A leucine, set in a loop between a lysine and a tyrosine, marked the binding site on the target, a putative beta-lactamase-inhibitor-like, PepSY-like domain-containing protein from Bacteroidota. All structures and binding effects described here were computed, not measured.

Target sequence: MKKNILSLLAVASLIFSTSSCNSDDSDSPEVIVEITELPEQSRTFLETNFNGFLVNRVTKDISSIDEYYEIFINNGITIDFNQTGEWTEVDGNGQSIPTGFIDEDIVNYTSMNFPSFPIENIDKKLYGYDVDLTNNTELRFDTSGNYIGLGN

Starting design, an 88-residue helical minibinder: PSLEEVEEEIEELINELIDFIKNGETDVDKLKELLNKLTSLYKKLYERLKEKTDDQEYIVKVMEKAEQILEALAKRDVEEVEKILRSN

A model of the two together, with the target as the first chain:
């Protein structure tokens, strides 16, 4: 049997039954914070790649691994950082994003194969990167920037 | 460590996290420590999977499930973890 993870299902279901009403809901409120609370590498990332844009809002969610900090740019772009300030997603929300921080192999692949559709979203994954283009095509890349398939 | 050893360590740590949450533990630093360990184990799983198969779609599916489990545990959502583990 190659899927040991499936065995956890029976154990988890037995434990849940009695404490859901009385404990902390496990919801951590998302809060607005000042840009100065961002890790230095996050502020450097913004200065390098989004110079000339205004930050409308910064939020913090301690319950999120990949969206611990979220930056809302005045043109509608959002940037997510983890707790140590490494970027995890840049979302154009329907528009193209700057690509200076993206592995050049990814940028070259998309420009060569989809020249009319710039990158609209990039999301870090445990296997590499998911890239969305402005025509809603989703492309997957490994951690080295090699194309590995279409997304869903 | 072998693929099987990594899988066993992941299973044990997920159980530890589920128990942590169900016991009502509120120590945010401890939760974060356990999640960081699980993330590290999932990165080892990815490397072992790449050694065992060229099936990229299978590897991606496994790693996407891992990310969903991590996110659900971070939000202390045991029901969502159970749902993800039931899915094939």
């Amino acid at each position: 049997m190659k899927k040991n993870i499936l065995s956890l299902l029976a154990v988890a279901s037995l434990i849940f039954s009695t404490s859901s009403c009385n404990s902390d809901d496990s919801d951590s409120p998302e809060v607005i914070v000042e840009i100065t609370e961002l890790p230095e590498q996050s502020r450097t990332f913004l200065e390098t790649n989004f110079n000339g844009f205004l930050v409308n809002r910064v939020t913090k969610d301690i319950s999120s691994i990949d969206e611990y900090y979220e930056i809302f740019i005045n043109n509608g772009i959002t940037i997510d950082f983890n707790q140590t300030g490494e970027w995890t997603e840049v979302d154009g929300n329907g528009q193209s994003i700057p690509t200076g921080f993206i592995d050049e192999d990814i940028v070259n692949y998309t420009s060569m194969n989809f020249p009319s559709f710039p990158i609209e979203n990039i999301d870090k994954k445990l296997y590499g990167y998911d890239v969305d283009l402005t025509n809603n095509t989703e492309l997957r890349f490994d951690t080295s920037g090699n194309y590995i398939g279409l997304g869903n | 460590p072998s693929l099987e050893e990594v899988e066993e360590e992941i299973e044990e740590l997920i159980n530890e996290l589920i128990d942590f949450i169900k016991n009502g533990e509120t120590d945010v630093d401890k939760l974060k420590e356990l999640l960081n360990k699980l993330t590290s184990l999932y990165k080892k799983l990815y490397e072992r999977l790449k050694e065992k198969t060229d099936d990229q779609e299978y590897i991606v599916k496994v790693m996407e499930k891992a990310e969903q489990i991590l996110e659900a545990l971070a939000k202390r959502d045991v029901e969502e973890v159970e749902k993800i583990l039931r899915s094939n």

The binder's second and third helices met this loop: Tyr42, Lys43, Tyr46, Val60, Met63 and Glu67 gathered around the target's Leu126 and Tyr127. Nearby, binder Glu64 paired with target Arg140, while binder Leu70 and Ala74 rested on target Ile65. Each mutant was made from, and compared with, the best design so far, called the working design.

## Mutant E57D+E67M

The predicted affinity of E57D+E67M sank far below that of the working design. In helix 3, Glu67 had formed a salt bridge with target Lys125 and a hydrogen bond to the Leu126 backbone. Methionine packed against the target's Ile65, Asp66 and Leu126 but made neither bond, a plausible cause of the decline. Binder Asp57 only grazed target Arg140, and its share could not be separated.

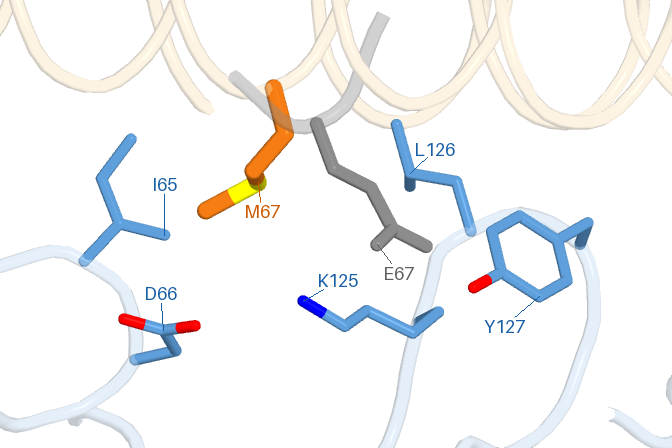
E67M beside target Ile65, Asp66, Lys125, Leu126 and Tyr127, with the old side chain gray, the new one orange and the target's residues blue, as in all close-ups. Each close-up shows one of several predicted models, with close polar atoms joined by dashes; the text goes by what most predictions agree on, which may be fewer bonds.

## Mutant K75L

K75L was expected to weaken binding greatly. Binder Lys75 had only brushed target Ser63, and leucine found no steady partner. However, the pose shifted and the binder's Leu70 and Ala74 both left target Ile65, which may have mattered more than the small local change.

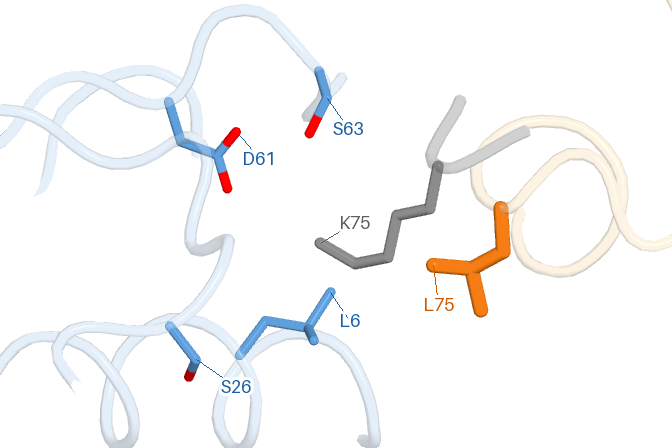
K75L with target Leu6, Ser26, Asp61 and Ser63.

## Mutant L70M+N88F

L70M+N88F was likely detrimental to binding. Methionine kept the helix 3 contact with target Ile65, and the terminal phenylalanine settled on target Leu9. In the shifted pose, binder Lys43 lost its packing on target Leu126, and binder Glu71 approached the like-charged target Asp66. Neither mutation could be blamed individually.

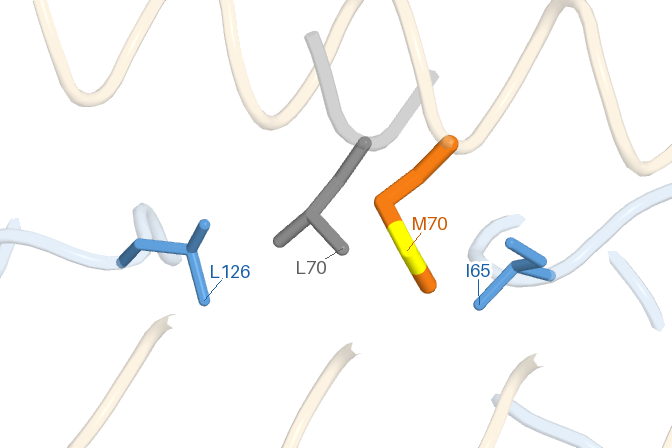
L70M with target Ile65 and Leu126.

## Mutant E79L

Computationally, the binder carrying E79L bound comparably to the working design. Neither glutamate nor leucine at this helix 4 position held a steady contact with the target, so the added hydrophobic surface apparently went unused. The mutation was not retained.

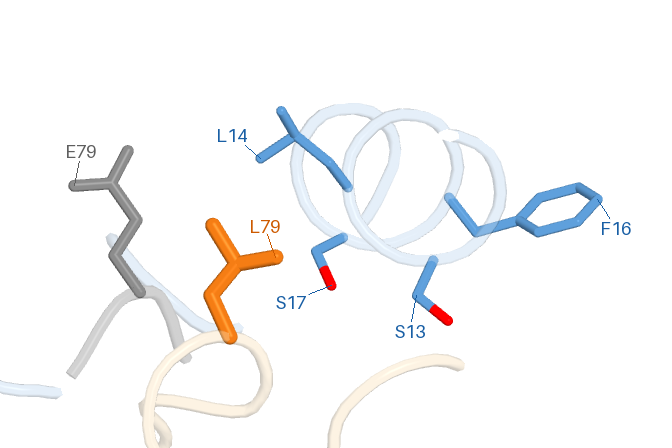
E79L with target Ser13, Leu14, Phe16 and Ser17.

## Mutant E67S+K75H

Against the target, E67S+K75H was predicted to perform far worse than the working design. Serine, short and uncharged, scarcely reached target Leu126 and lost the glutamate's salt bridge and backbone hydrogen bond. Histidine skimmed target Ser63 as lysine had. The lost bonds offered the clearest explanation, although binder position 75 had also proved sensitive.

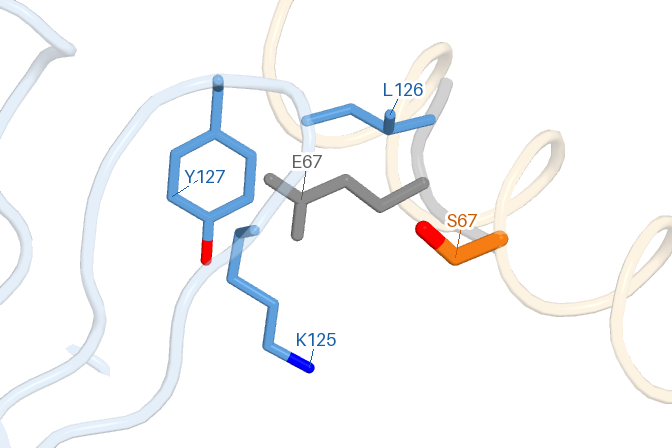
E67S with target Lys125, Leu126 and Tyr127.

## Mutant E57V+E79D

With E57V+E79D, modelled binding deteriorated. Neither binder position, in helices 3 and 4, contacted the target steadily before or after mutation. The pose shifted, but the contacts did not explain the decline.

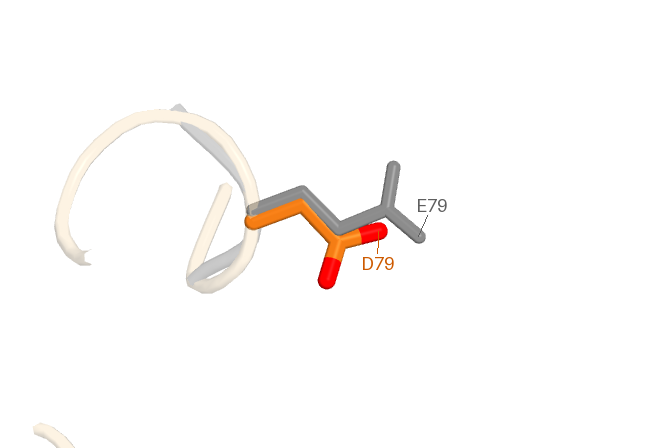
E79D, with the old binder laid onto the new pose and no target residue close enough to be drawn.

## Mutant K22I

The computed affinity of K22I probably stayed level with that of the working design. Lys22, in helix 1, had made only glancing contact with target Ile15, and isoleucine made no lasting contact. Little seemed to be at stake, and the lysine was kept.

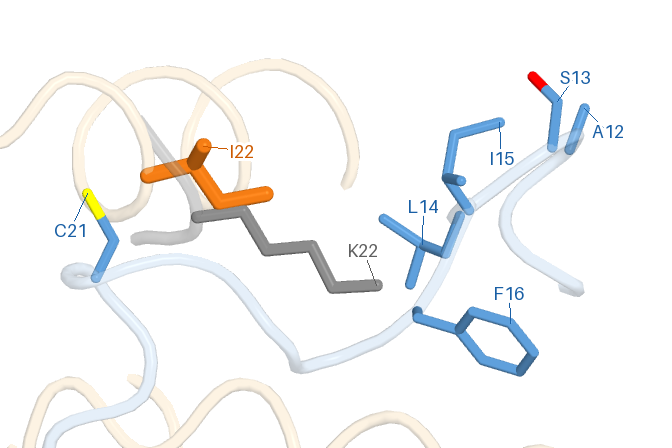
K22I with target Ala12, Ser13, Leu14, Ile15, Phe16 and Cys21.

## Mutant E71K

E71K was expected to improve binding. Glu71, in helix 3, had lacked a steady partner and in two earlier mutants had drifted toward target Asp66. Lysine formed a salt bridge with that aspartate, plausibly turning a latent repulsion into an attraction. The gain came even though binder Lys43 loosened from target Leu126 and binder Asp77 neared target Asp25. E71K was carried into the working design.

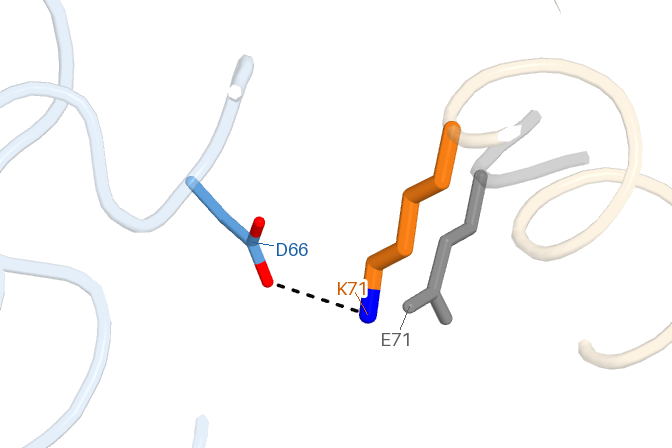
E71K with target Asp66.

## Mutant K43V+E67Y

Relative to the new working design, K43V+E67Y was likely very detrimental to binding. Tyrosine still packed on target Leu126, but the bonds to its backbone and to Lys125 were gone, and the binder adopted a different pose. Valine, in helix 2, traded a faint contact with target Leu126 for faint ones with Leu6 and Leu9. Aromatic bulk seemed a poor substitute for the carboxylate, though K43V may have contributed.

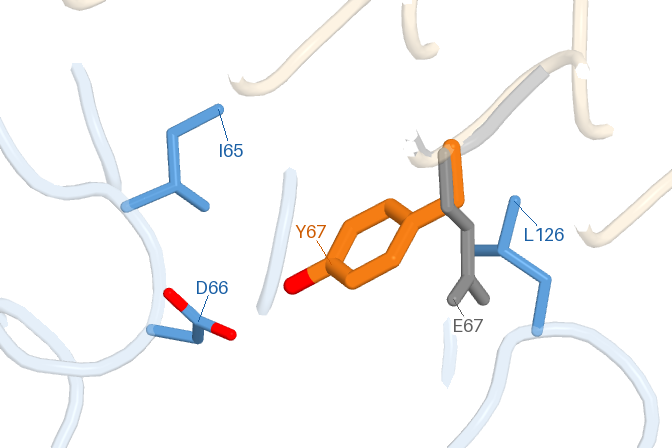
E67Y with target Ile65, Asp66 and Leu126, the old binder laid onto the new pose.

## Mutant A74Q

Computationally, the binder carrying A74Q bound much less favorably than the working design. Glutamine still lay against target Ile65, and binder Leu35 joined it, but binder Leu70 lost that isoleucine and binder Lys32 lost its packing on target Gln83. The larger, polar side chain probably disturbed a close fit that alanine had allowed.

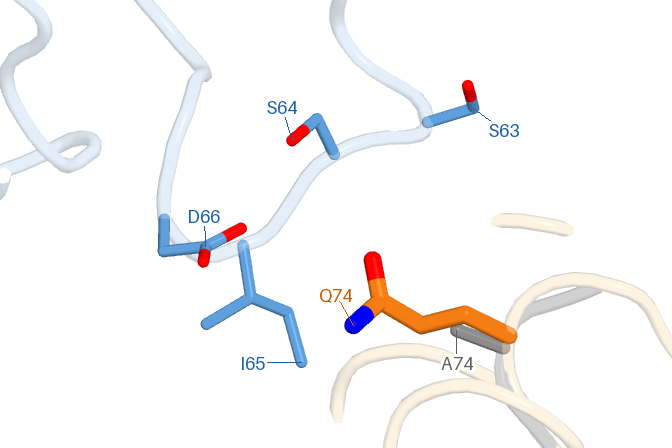
A74Q with target Ser63, Ser64, Ile65 and Asp66, the old binder laid onto the new pose.

## Mutant N15F+E64Y

N15F+E64Y was predicted to perform far worse than the working design. Tyrosine gave up Glu64's salt bridge with target Arg140 and only grazed target Lys125. That lysine also lost its salt bridge with binder Glu67 and now lay near the like-charged binder Lys71. In helix 1, phenylalanine lost the asparagine's slight contact with target Ile15. The wider disturbance of charge pairs may have been responsible, but neither mutation was tested alone.

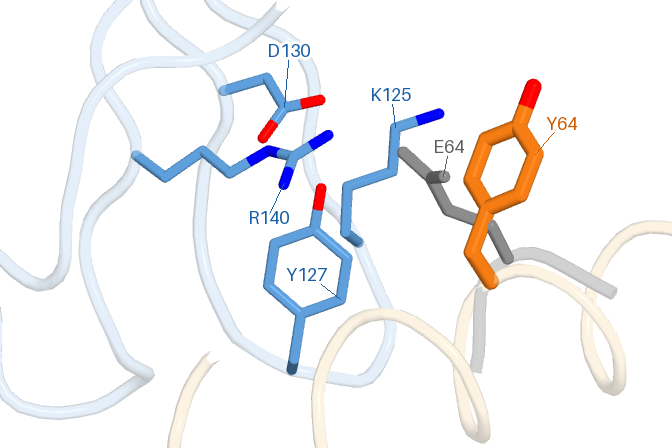
E64Y with target Lys125, Tyr127, Asp130 and Arg140.

## Mutant K22R

With K22R, modelled binding persisted essentially unchanged. In the working design, binder Lys22 had hydrogen-bonded to target Thr18 and packed on Cys21, whereas arginine kept no steady contact. These contacts near the target's N-terminus thus appeared dispensable, and the working design stayed as it was.

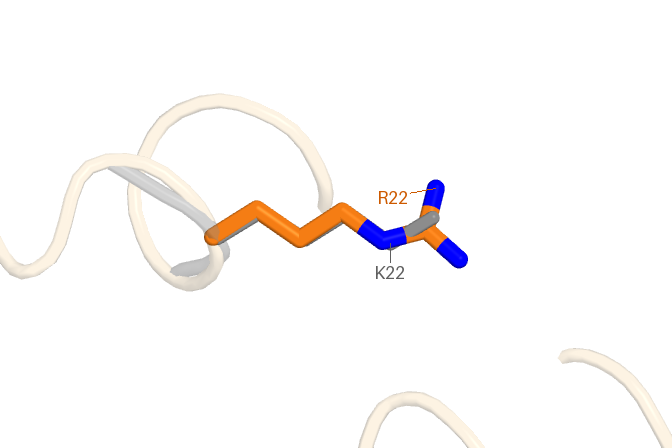
K22R, with the old binder laid onto the new pose and no target residue near enough to be drawn.

## Mutant K22R+K32Y

The predicted affinity of K22R+K32Y rose far above that of the working design. In helix 2, Lys32 had hydrogen-bonded to and packed on target Gln83. In a different pose, tyrosine packed against the target's Ile62, Ile65, Tyr68 and Gln83 and hydrogen-bonded to the backbone of Ile62 and Ser64. A ring tipped with a hydroxyl seemed well suited to this mixture of nonpolar side chains and accessible backbone.

Arginine again had no steady partner and had been neutral alone, so the gain was attributable to K32Y. Both mutations were carried forward alongside E71K.

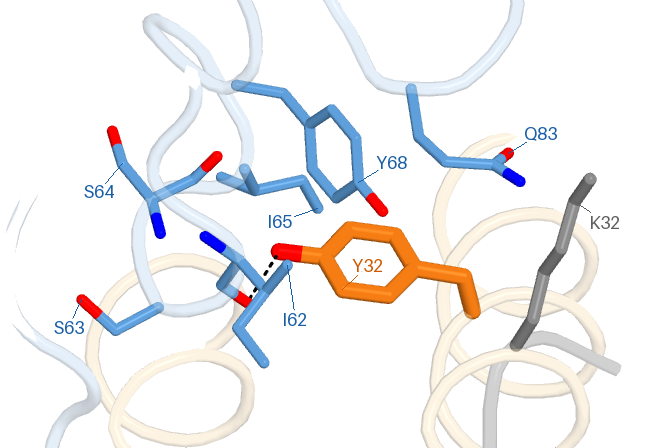
K32Y with target Ile62, Ser63, Ser64, Ile65, Tyr68 and Gln83.

## Mutant M63Y

M63Y was expected to weaken binding. Both residues packed from helix 3 onto the target's Leu126 and Tyr127, so the contacts alone did not account for the loss. Flexible methionine may have fitted this surface better than a rigid ring.

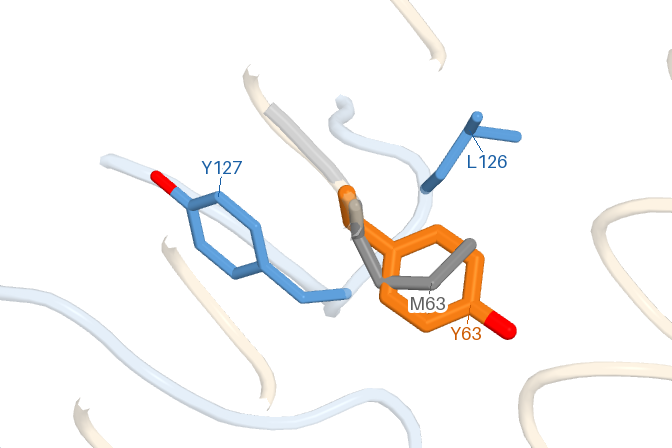
M63Y with target Leu126 and Tyr127, the old binder laid onto the new pose.

## Mutant E64T

E64T was likely neutral for binding. Threonine gave up the salt bridge with target Arg140 and only brushed Tyr127, while binder Lys43 slipped off target Leu126. The bridge therefore seemed dispensable in this design, suggesting that its loss alone might not explain N15F+E64Y. The glutamate was kept.

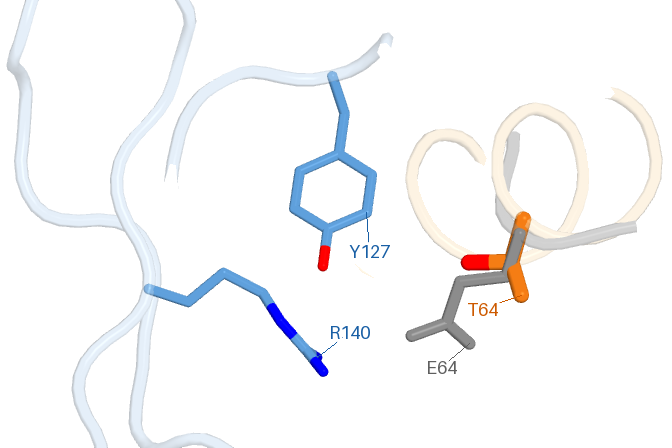
E64T with target Tyr127 and Arg140.

## Mutant Q56V

Computationally, the binder carrying Q56V bound about as well as the working design. Glutamine and valine both packed from helix 3 against target Ile148, a contact that apparently gained nothing from a more hydrophobic partner. Q56V was not adopted.

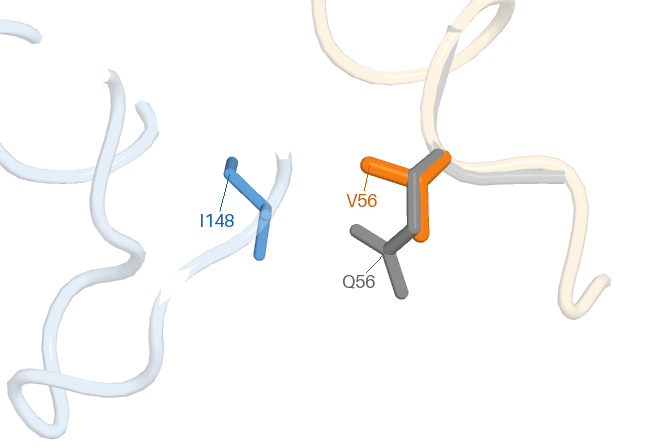
Q56V with target Ile148, the old binder laid onto the new pose.

## Mutant G24A+Y42F

G24A+Y42F was predicted to perform on par with the working design. Binder position 24, in a loop, had no steady contact either way. In helix 2, phenylalanine packed on target Leu126 as tyrosine had, suggesting that the hydroxyl was unnecessary. Neither mutation was retained.

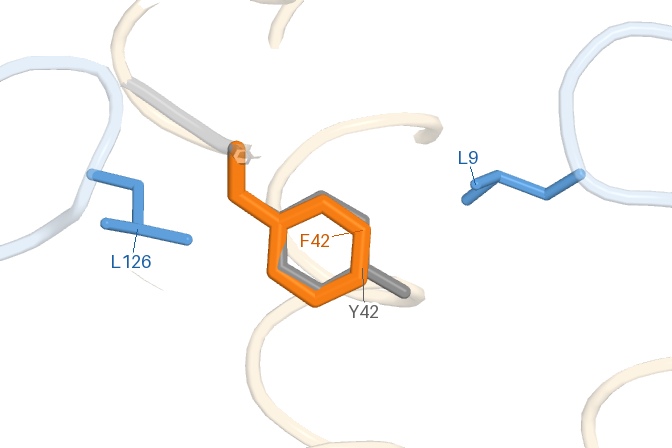
Y42F with target Leu9 and Leu126, the old binder laid onto the new pose.

## Mutant N36H

With N36H, modelled binding remained about the same. Histidine preserved the helix 2 hydrogen bond to target Gln83 and added packing on Thr84. Binder Glu64 meanwhile approached target Asp130, and repulsion may have offset any benefit. The asparagine stayed.

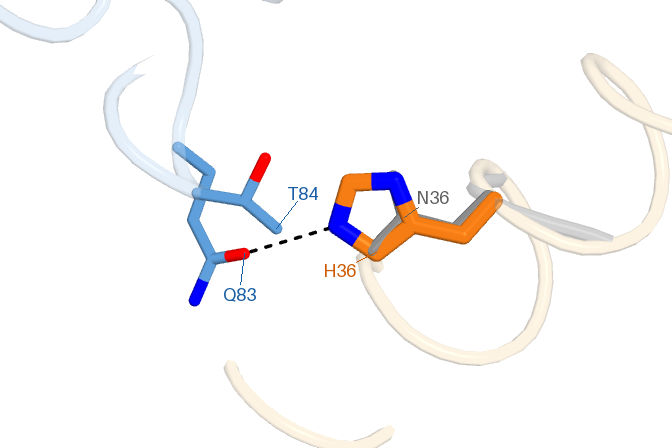
N36H with target Gln83 and Thr84, the old binder laid onto the new pose.

## Mutant V28K+E67V

The predicted affinity of V28K+E67V fell far below that of the working design. No reliable pose emerged, so the new contacts could not be described. The mutations removed both Val28, which had packed from helix 2 on target Ile62, and the carboxylate that had engaged target Lys125 and Leu126. Either loss could have contributed.

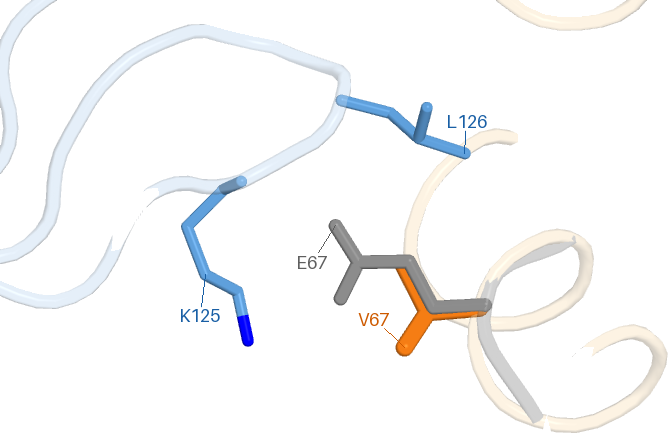
E67V with target Lys125 and Leu126, the variant laid onto the earlier design's pose.

## The final design and the target's preferences

The best design overall carried K22R+K32Y+E71K. It was predicted to bind far better than the starting design, with a confidently modelled interface.

Final sequence: PSLEEVEEEIEELINELIDFIRNGETDVDKLYELLNKLTSLYKKLYERLKEKTDDQEYIVKVMEKAEQILKALAKRDVEEVEKILRSN

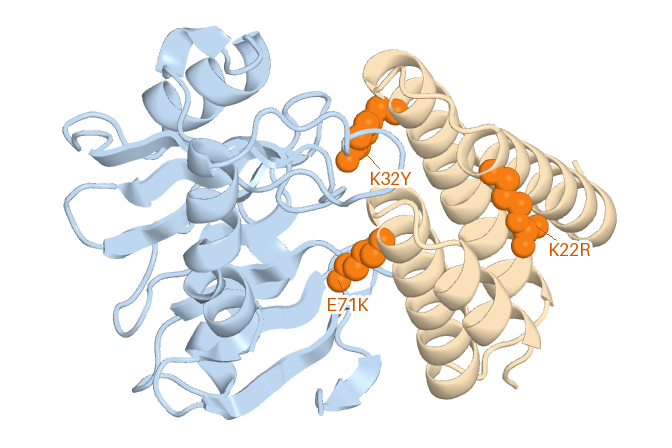
The whole final complex, with the target pale blue, the binder pale orange and the side chains that differ from the start shown as orange spheres.

The predictions favored a binder that held two target loops at once. At the loop containing target Ile62 and Ile65, they favored tyrosine at binder position 32 for packing and backbone hydrogen bonds, a small alanine at 74, and lysine at 71 opposite target Asp66. The binder's Val28, Leu35 and Leu70 completed this nonpolar patch.

At the loop containing target Lys125, Leu126 and Tyr127, they favored methionine over tyrosine at binder position 63, either tested aromatic residue at 42, and glutamate at 67. Every mutant lacking that glutamate fared far worse, although each carried a second mutation. Binder Tyr46, bonded to the target's Tyr127 backbone, and binder Lys50, paired with target Asp142, also contributed contacts but were never varied.

Binder positions 22, 36, 56, 64 and 79 each tolerated at least one replacement without predicted gain. The predictions argued against removing the carboxylate at 67, placing bulkier residues at 63 or 74, leaving an acid opposite target Asp66, and exchanging the binder's Lys75 for leucine.